How can a binder grip a small hydrophobic patch surrounded by charges of both signs? On this STAS domain-containing protein, the end of a helix and the following loop offered aliphatic side chains, while acidic and basic residues nearby needed partners, as did the backbone of a neighbouring strand.

Target sequence: MELHVVSHDGDVVQVAVSGRVTQDGSTRETEPISALIGLDAYQRTVLLNMQEADIIDSSGVGWLLTCHKRFNEANGKLIMFNMPQIVANVFKLMRLDSFFHIVANGEAAMRMAQGENRD

Starting nanobody (VHH) sequence: QVQLQESGGGLVQSGGSLRLSCAASRNLLSYSVIGWYRQAPGNQRELVASISSEGRTGYVDSVKGRFTISRDIAENTVYLQMNSLNPEDTAVYYCKGALLERGRASFYWGKGTQVTVSS

Here is the predicted structure of the unmutated complex.
Amino acid sequence: MELHVVSHDGDVVQVAVSGRVTQDGSTRETEPISALIGLDAYQRTVLLNMQEADIIDSSGVGWLLTCHKRFNEANGKLIMFNMPQIVANVFKLMRLDSFFHIVANGEAAMRMAQGENRD
Amino acid sequence: QVQLQESGGGLVQSGGSLRLSCAASRNLLSYSVIGWYRQAPGNQRELVASISSEGRTGYVDSVKGRFTISRDIAENTVYLQMNSLNPEDTAVYYCKGALLERGRASFYWGKGTQVTVSS
């Protein structure tokens, strides 16, 4: 799993994830988002582009659940978009597709970030 | 070659203060975030304070109000001012940078500096 910053202009941060969405390997870093963009990330709106995600495992789902909780506690928002069908199917089977903020594409993600929630 | 080098650790009495420095070999604005981590014996490293390329700061609750992260862009140095130290703050302190190149972050650790707080 690799995270990288796509854009950090203004109040919205765009991050992309690539490869296997997982937290196996290093247990020392349990908060990859704050390691990438700082501890104040959870107070902001972060758009997570899932287009390059190959697959997700149980530790990857756990990571996203922890992120969702941290964003909620800090009054920020995590919005995922461009979710590959394989990942979307996992979320639907686990009944997480309506629990997370998931939208189809970057335009919808930006609209949700700006308070326009039409999907 | 070490891209980040910590200094300023030492032995201090409870209630005392220390100022840690993290000298970067690259322009500070090339890092999306620089963070201070600490590792007490038997524990995992934990991120305690962070500063973004835009100057946004974040802290964990256990150090908020006592620790201040700051930077000097001209000196390529990030600081951690630690006040009201107690024995629970005893740890090796590491700086870590997310160096951003073409939208991708590479992570670099300093070698660490020991902080010991006596009762």

All structures and binding outcomes here came from computation, not experiment. Numbering is sequential along each chain and follows no antibody scheme.

Initially, binder Val33 lay against target Ile37 and Gly38, binder Leu47 and Val60 met target Leu39, and binder Lys96 formed a salt bridge with target Glu29. Each candidate edited the baseline, meaning the best binder so far, and was compared with it. Edits were carried forward only where stated.

## Candidate 1: positions 54 and 103

With tyrosine in place of Glu54 (CDR2) and leucine in place of Gly103 (CDR3), the modelled interface deteriorated sharply. Glu54 had grazed target His8, and Gly103 had shared a backbone hydrogen bond with target Val5. No reliable pose emerged, and neither edit could be singled out.

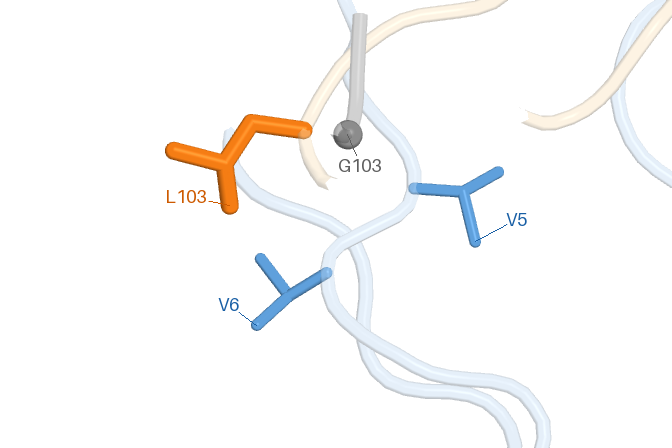
Leucine in place of Gly103 near target Val5 and Val6, with the old residue gray, the new one orange and the target blue. In every panel, a dashed line is a polar contact in that particular model; some don't hold up in repeat predictions, and the text doesn't count them.

## Candidate 2: positions 33, 54 and 98

Glutamine in place of Val33 (CDR1), isoleucine in place of Glu54 and threonine in place of Ala98 (CDR3) were predicted to destabilize the complex greatly. Glu54 and Ala98 had only brushed the target. Putting an amide beside target Ile37 may have been costly, but the pose was uncertain and the edits inseparable.

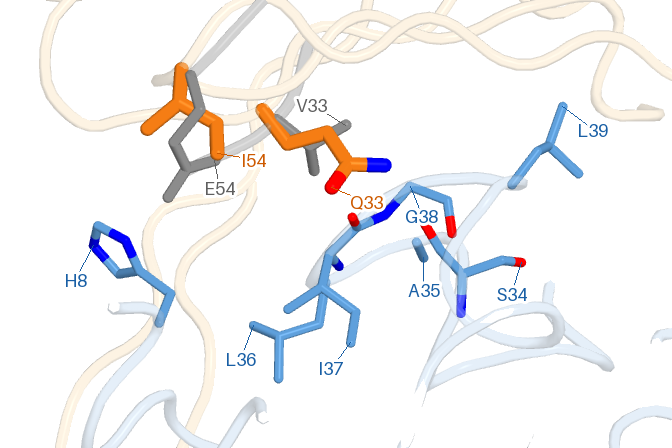
Glutamine in place of Val33 and isoleucine in place of Glu54, overlaid on the baseline pose near target His8, Ile37 and Gly38.

## Candidate 3: position 103

Alanine in place of Gly103 lowered predicted affinity. The backbone hydrogen bond to target Val5 disappeared, as did binder Val33's packing against target Gly38. Even a methyl group may have shifted how CDR3 met the strand.

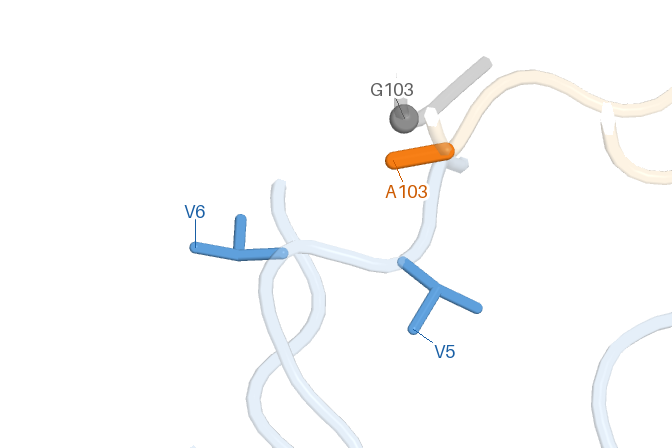
Alanine in place of Gly103 beside target Val5 and Val6.

## Candidate 4: positions 50, 98 and 107

Carrying threonine in place of Ser50 (CDR2), glycine in place of Ala98 and isoleucine in place of Phe107 (CDR3), this candidate was predicted to bind far worse. Ser50 had hydrogen-bonded to the backbone of target Leu39, and Phe107 had rested on target Ala35. Without a dependable pose, the cause stayed unresolved.

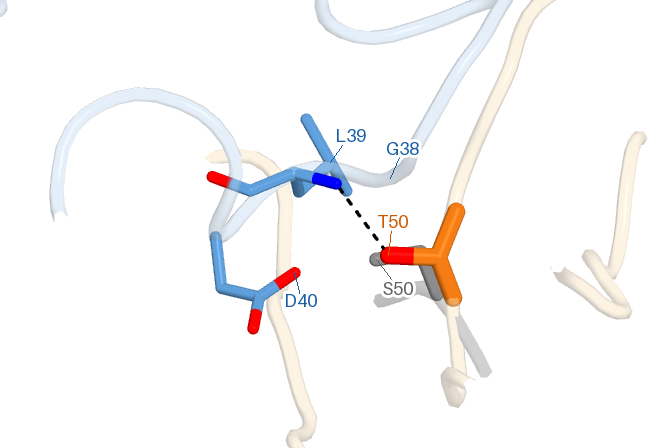
Threonine in place of Ser50 beside target Gly38, Leu39 and Asp40.

## Candidate 5: positions 56 and 103

Predicted affinity fell with proline in place of Arg56 (CDR2) and serine in place of Gly103. Serine kept the backbone bond to target Val5 and added hydrogen bonding there. Proline removed a positive charge near target Arg44 but gave up packing against target Asp40. That loss, or proline's rigidity, may have outweighed the gains.

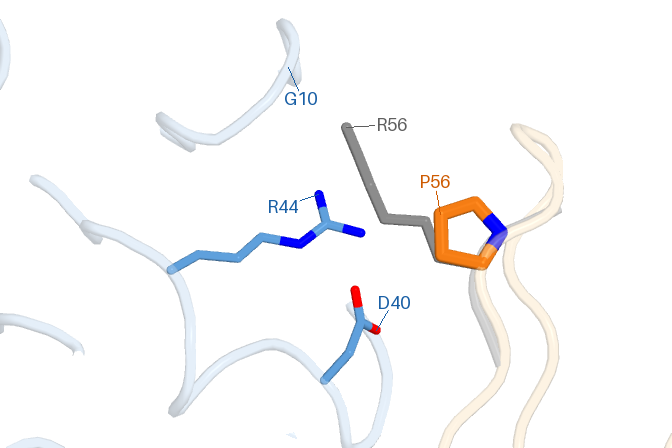
Proline in place of Arg56 near target Gly10, Asp40 and Arg44.

## Candidate 6: position 33

Asparagine in place of Val33 made the modelled interface deteriorate severely, leaving no trustworthy pose. Valine had covered target Ile37 and Gly38. An amide is costly to bury without hydrogen-bond partners, so this spot probably needed a nonpolar side chain.

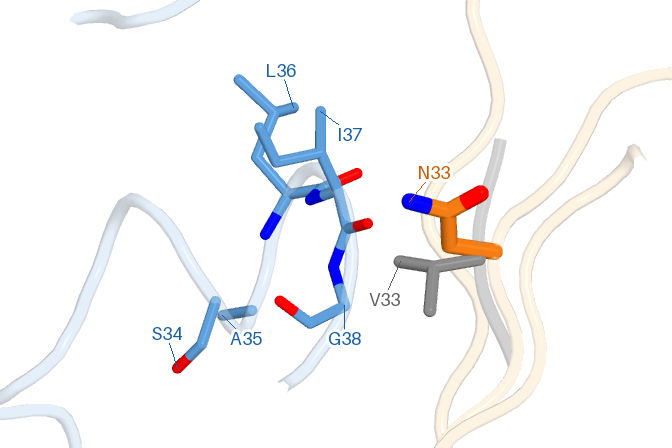
Asparagine in place of Val33, overlaid on the baseline pose beside target Ser34 through Gly38.

## Candidate 7: positions 54, 59 and 105

With asparagine in place of Glu54, isoleucine in place of Tyr59 (CDR2) and tryptophan in place of Ala105 (CDR3), predicted affinity fell steeply. The original residues had only skimmed target His8, Leu39 and Leu36, respectively. The bulky indole may not have fitted, though no reliable pose could confirm this.

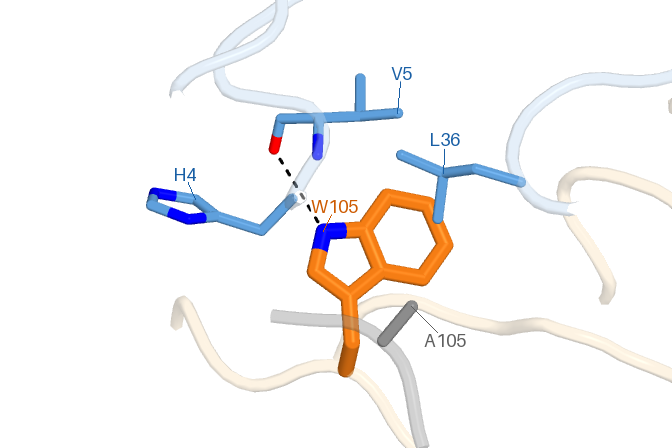
Tryptophan in place of Ala105 near target His4, Val5 and Leu36.

## Candidate 8: positions 33 and 57

Leucine in place of Val33 and serine in place of Thr57 (CDR2) improved the modelled interface, and both entered the baseline. Leucine preserved nonpolar packing against target Ile37 and Gly38, while serine, like threonine, hardly reached target Asp40. Binder Leu100 gained packing with target Val5, and binder Ser50 lost its packing with target Leu39. Neither edit could take sole credit.

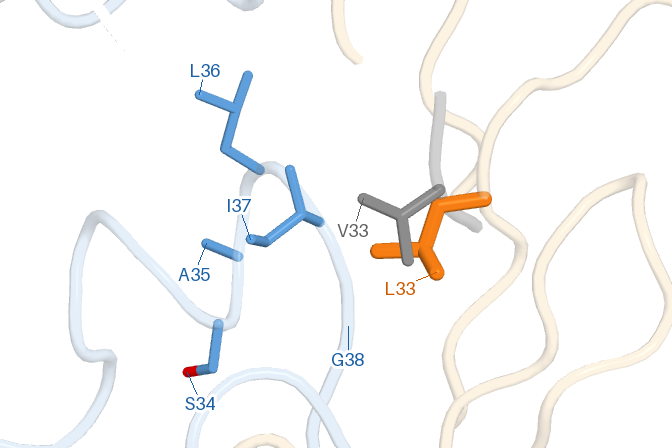
Leucine in place of Val33 beside target Ser34 through Gly38.

## Candidate 9: positions 50, 59 and 104

Threonine in place of Ser50, methionine in place of Tyr59 and proline in place of Arg104 (CDR3) were predicted to destabilize the complex. Threonine retained the hydrogen bond to target Leu39 and added packing, while methionine stayed peripheral. However, Arg104's salt bridge with target Glu2 vanished, along with binder Gly103's bond to target Val5, suggesting a disturbed CDR3.

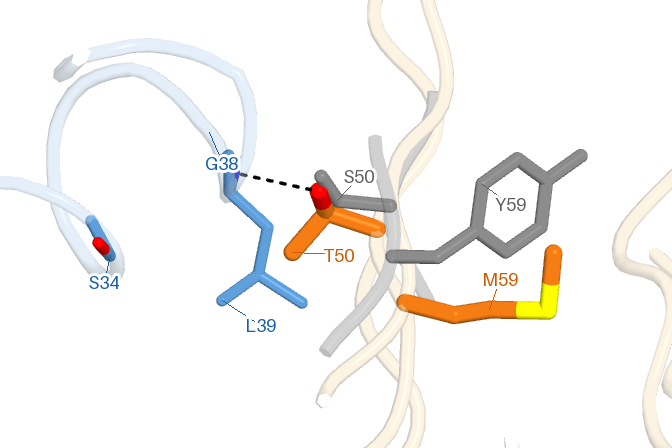
Threonine in place of Ser50 and methionine in place of Tyr59 near target Ser34, Gly38 and Leu39.

## Candidate 10: position 103

With asparagine in place of Gly103, the nanobody was predicted to bind much worse. Asparagine leaned on target His4, but the backbone bond to target Val5 was lost. As with alanine, the new contact apparently failed to compensate.

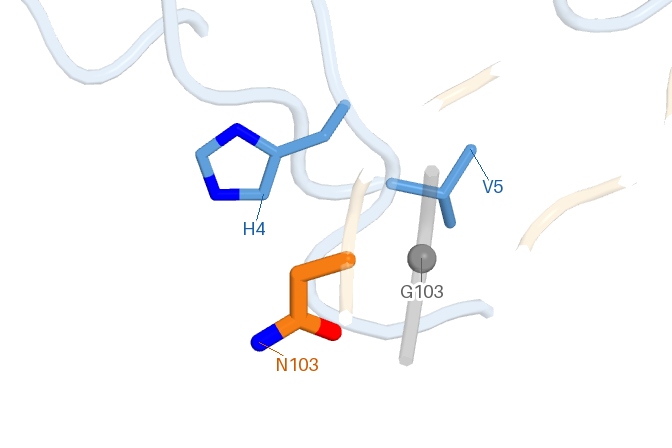
Asparagine in place of Gly103 beside target His4 and Val5.

## Candidate 11: positions 54, 59 and 104

Leucine in place of Glu54, valine in place of Tyr59 and glycine in place of Arg104 sharply lowered predicted affinity. Of the original residues, only Arg104 had made substantial contacts, with target Glu2 and His4. Their removal was a plausible cause, but the candidate could not be placed reliably.

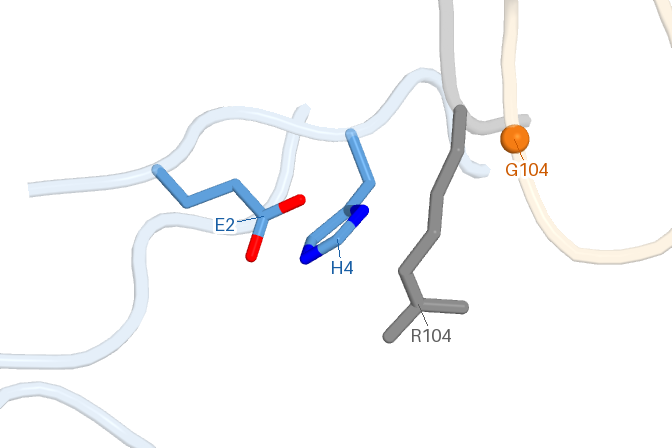
Glycine in place of Arg104, overlaid on the baseline pose near target Glu2 and His4.

## Candidate 12: position 100

Glutamine in place of Leu100 (CDR3) raised predicted affinity and was carried forward. Glutamine still packed against target Val5 and also hydrogen-bonded to its backbone, probably suiting the strand better than a purely nonpolar side chain. Binder Ser32 gained a hydrogen bond to the backbone of target Leu36, and binder Leu33 spread onto target Ala35 and Leu36. Meanwhile, binder Gly103 lost its bond to target Val5, and binder Arg104 its packing against target His4.

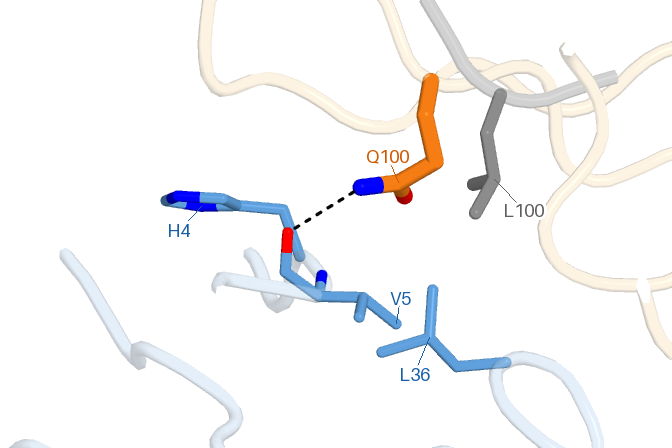
Glutamine in place of Leu100 near target His4, Val5 and Leu36.

## Candidate 13: positions 53, 100 and 103

Given arginine in place of Ser53 (CDR2), leucine in place of Gln100 and asparagine in place of Gly103, the modelled interface deteriorated greatly. Arginine found no steady partner. Hydrogen bonds from binder positions 100, 103 and 32 to target Val5, His4 and Leu36, respectively, disappeared, and packing apparently could not replace them.

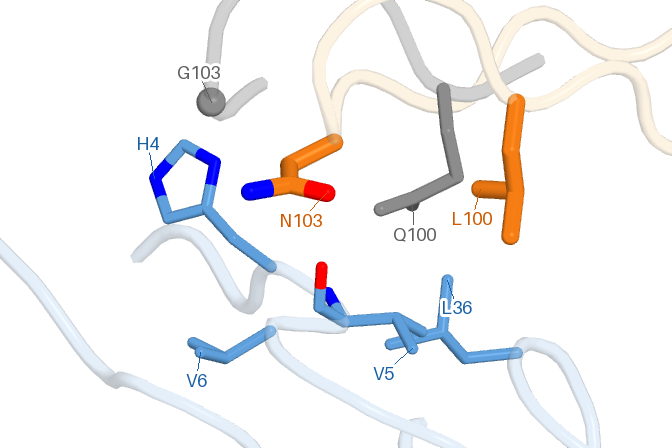
Leucine in place of Gln100 and asparagine in place of Gly103 near target His4, Val5, Val6 and Leu36.

## Candidate 14: positions 54 and 103

Aspartate in place of Glu54 and arginine in place of Gly103 gave a candidate predicted to bind worse. Arginine kept the backbone hydrogen bond to target His4 and added a salt bridge with target Glu52. Aspartate still paired with target Arg44 but lost the hydrogen bond to target His8, so its shorter reach may have been the cost.

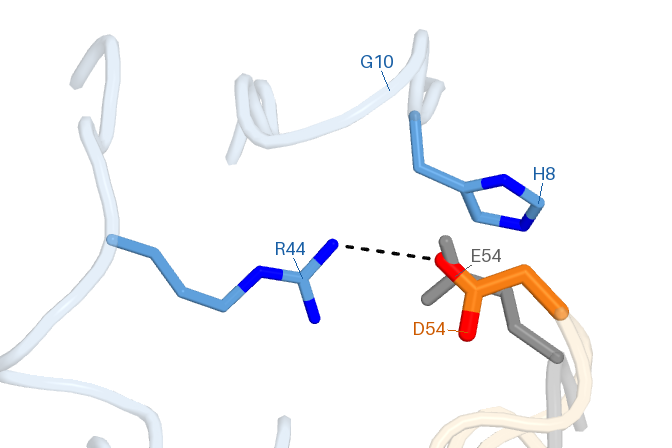
Aspartate in place of Glu54 near target His8, Gly10 and Arg44.

## Candidate 15: positions 58, 103 and 107

Alanine in place of Gly58 (CDR2), glutamate in place of Gly103 and valine in place of Phe107 were predicted to destabilize the complex severely. Gly58 and Phe107 had made only glancing contacts in this baseline. Glutamate might have been repelled by target Glu52, but no credible pose supported an explanation.

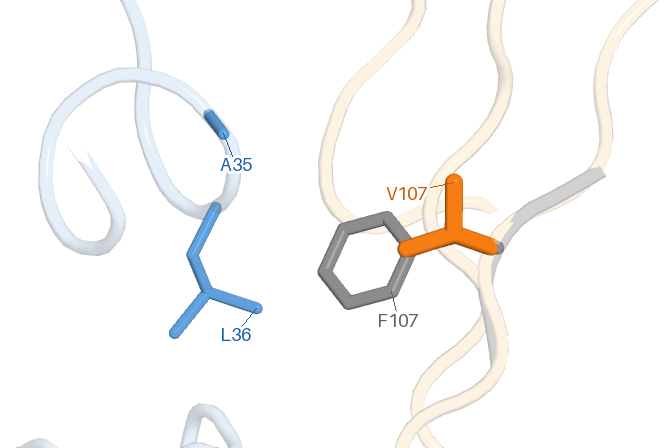
Valine in place of Phe107, overlaid on the baseline pose near target Ala35 and Leu36.

## Candidate 16: positions 33, 103 and 105

With valine in place of Leu33, arginine in place of Gly103 and valine in place of Ala105, predicted affinity rose, and all three edits were kept. Val33 covered less than leucine but held target Leu36 and Ile37. Arg103 exchanged the hydrogen bond to target His4 for packing and formed a salt bridge with target Glu52. Val105 retained contact with target His4 and also reached target Leu36. The individual contributions remained unresolved.

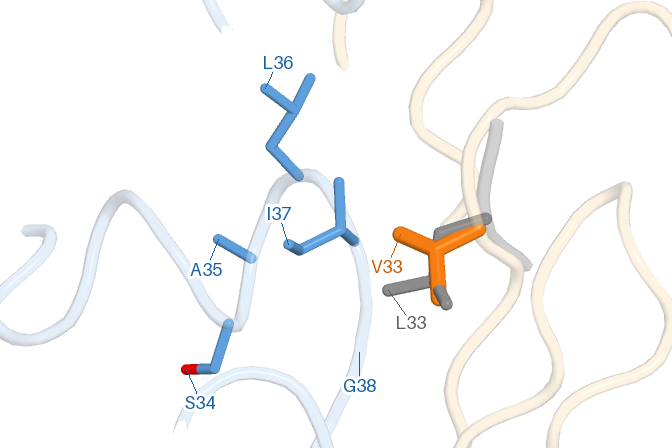
Valine in place of Leu33 beside target Ser34 through Gly38.

## What the predictions favored

Candidate 16 was the best overall, with a confidently modelled interface and far higher predicted affinity than the start. It differed from the start by Ser57, Gln100, Arg103 and Val105.

Final sequence: QVQLQESGGGLVQSGGSLRLSCAASRNLLSYSVIGWYRQAPGNQRELVASISSEGRSGYVDSVKGRFTISRDIAENTVYLQMNSLNPEDTAVYYCKGALQERRRVSFYWGKGTQVTVSS

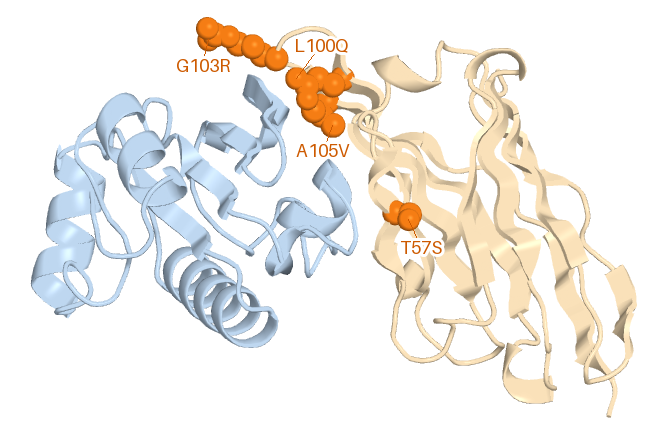
The final complex, with the target pale blue, the binder pale orange and side chains differing from the start as orange spheres.

The predictions favored nonpolar cover for target Ala35 through Leu39: valine or leucine at binder position 33, supported by Leu47, Val60, Val105 and Phe107. They also favored hydrogen-bond partners for the target's backbone, most clearly binder Gln100 at target Val5, alongside binder Ser32 and Ser50.

Around this patch, the favored design paired opposite charges: binder Glu54 with target Arg44, binder Arg56 with target Asp11 and Asp40, binder Lys96 with target Glu29, and binder Arg103 with target Glu52. Arg103 accompanied a predicted gain only together with Val33 and Val105, with Glu54 retained.

The clearest binder edits to avoid were asparagine at position 33 and alanine or asparagine at 103. Shortening Glu54, replacing Arg104 or Phe107, and putting proline at 56 also looked unfavorable, although each was tried only alongside other edits.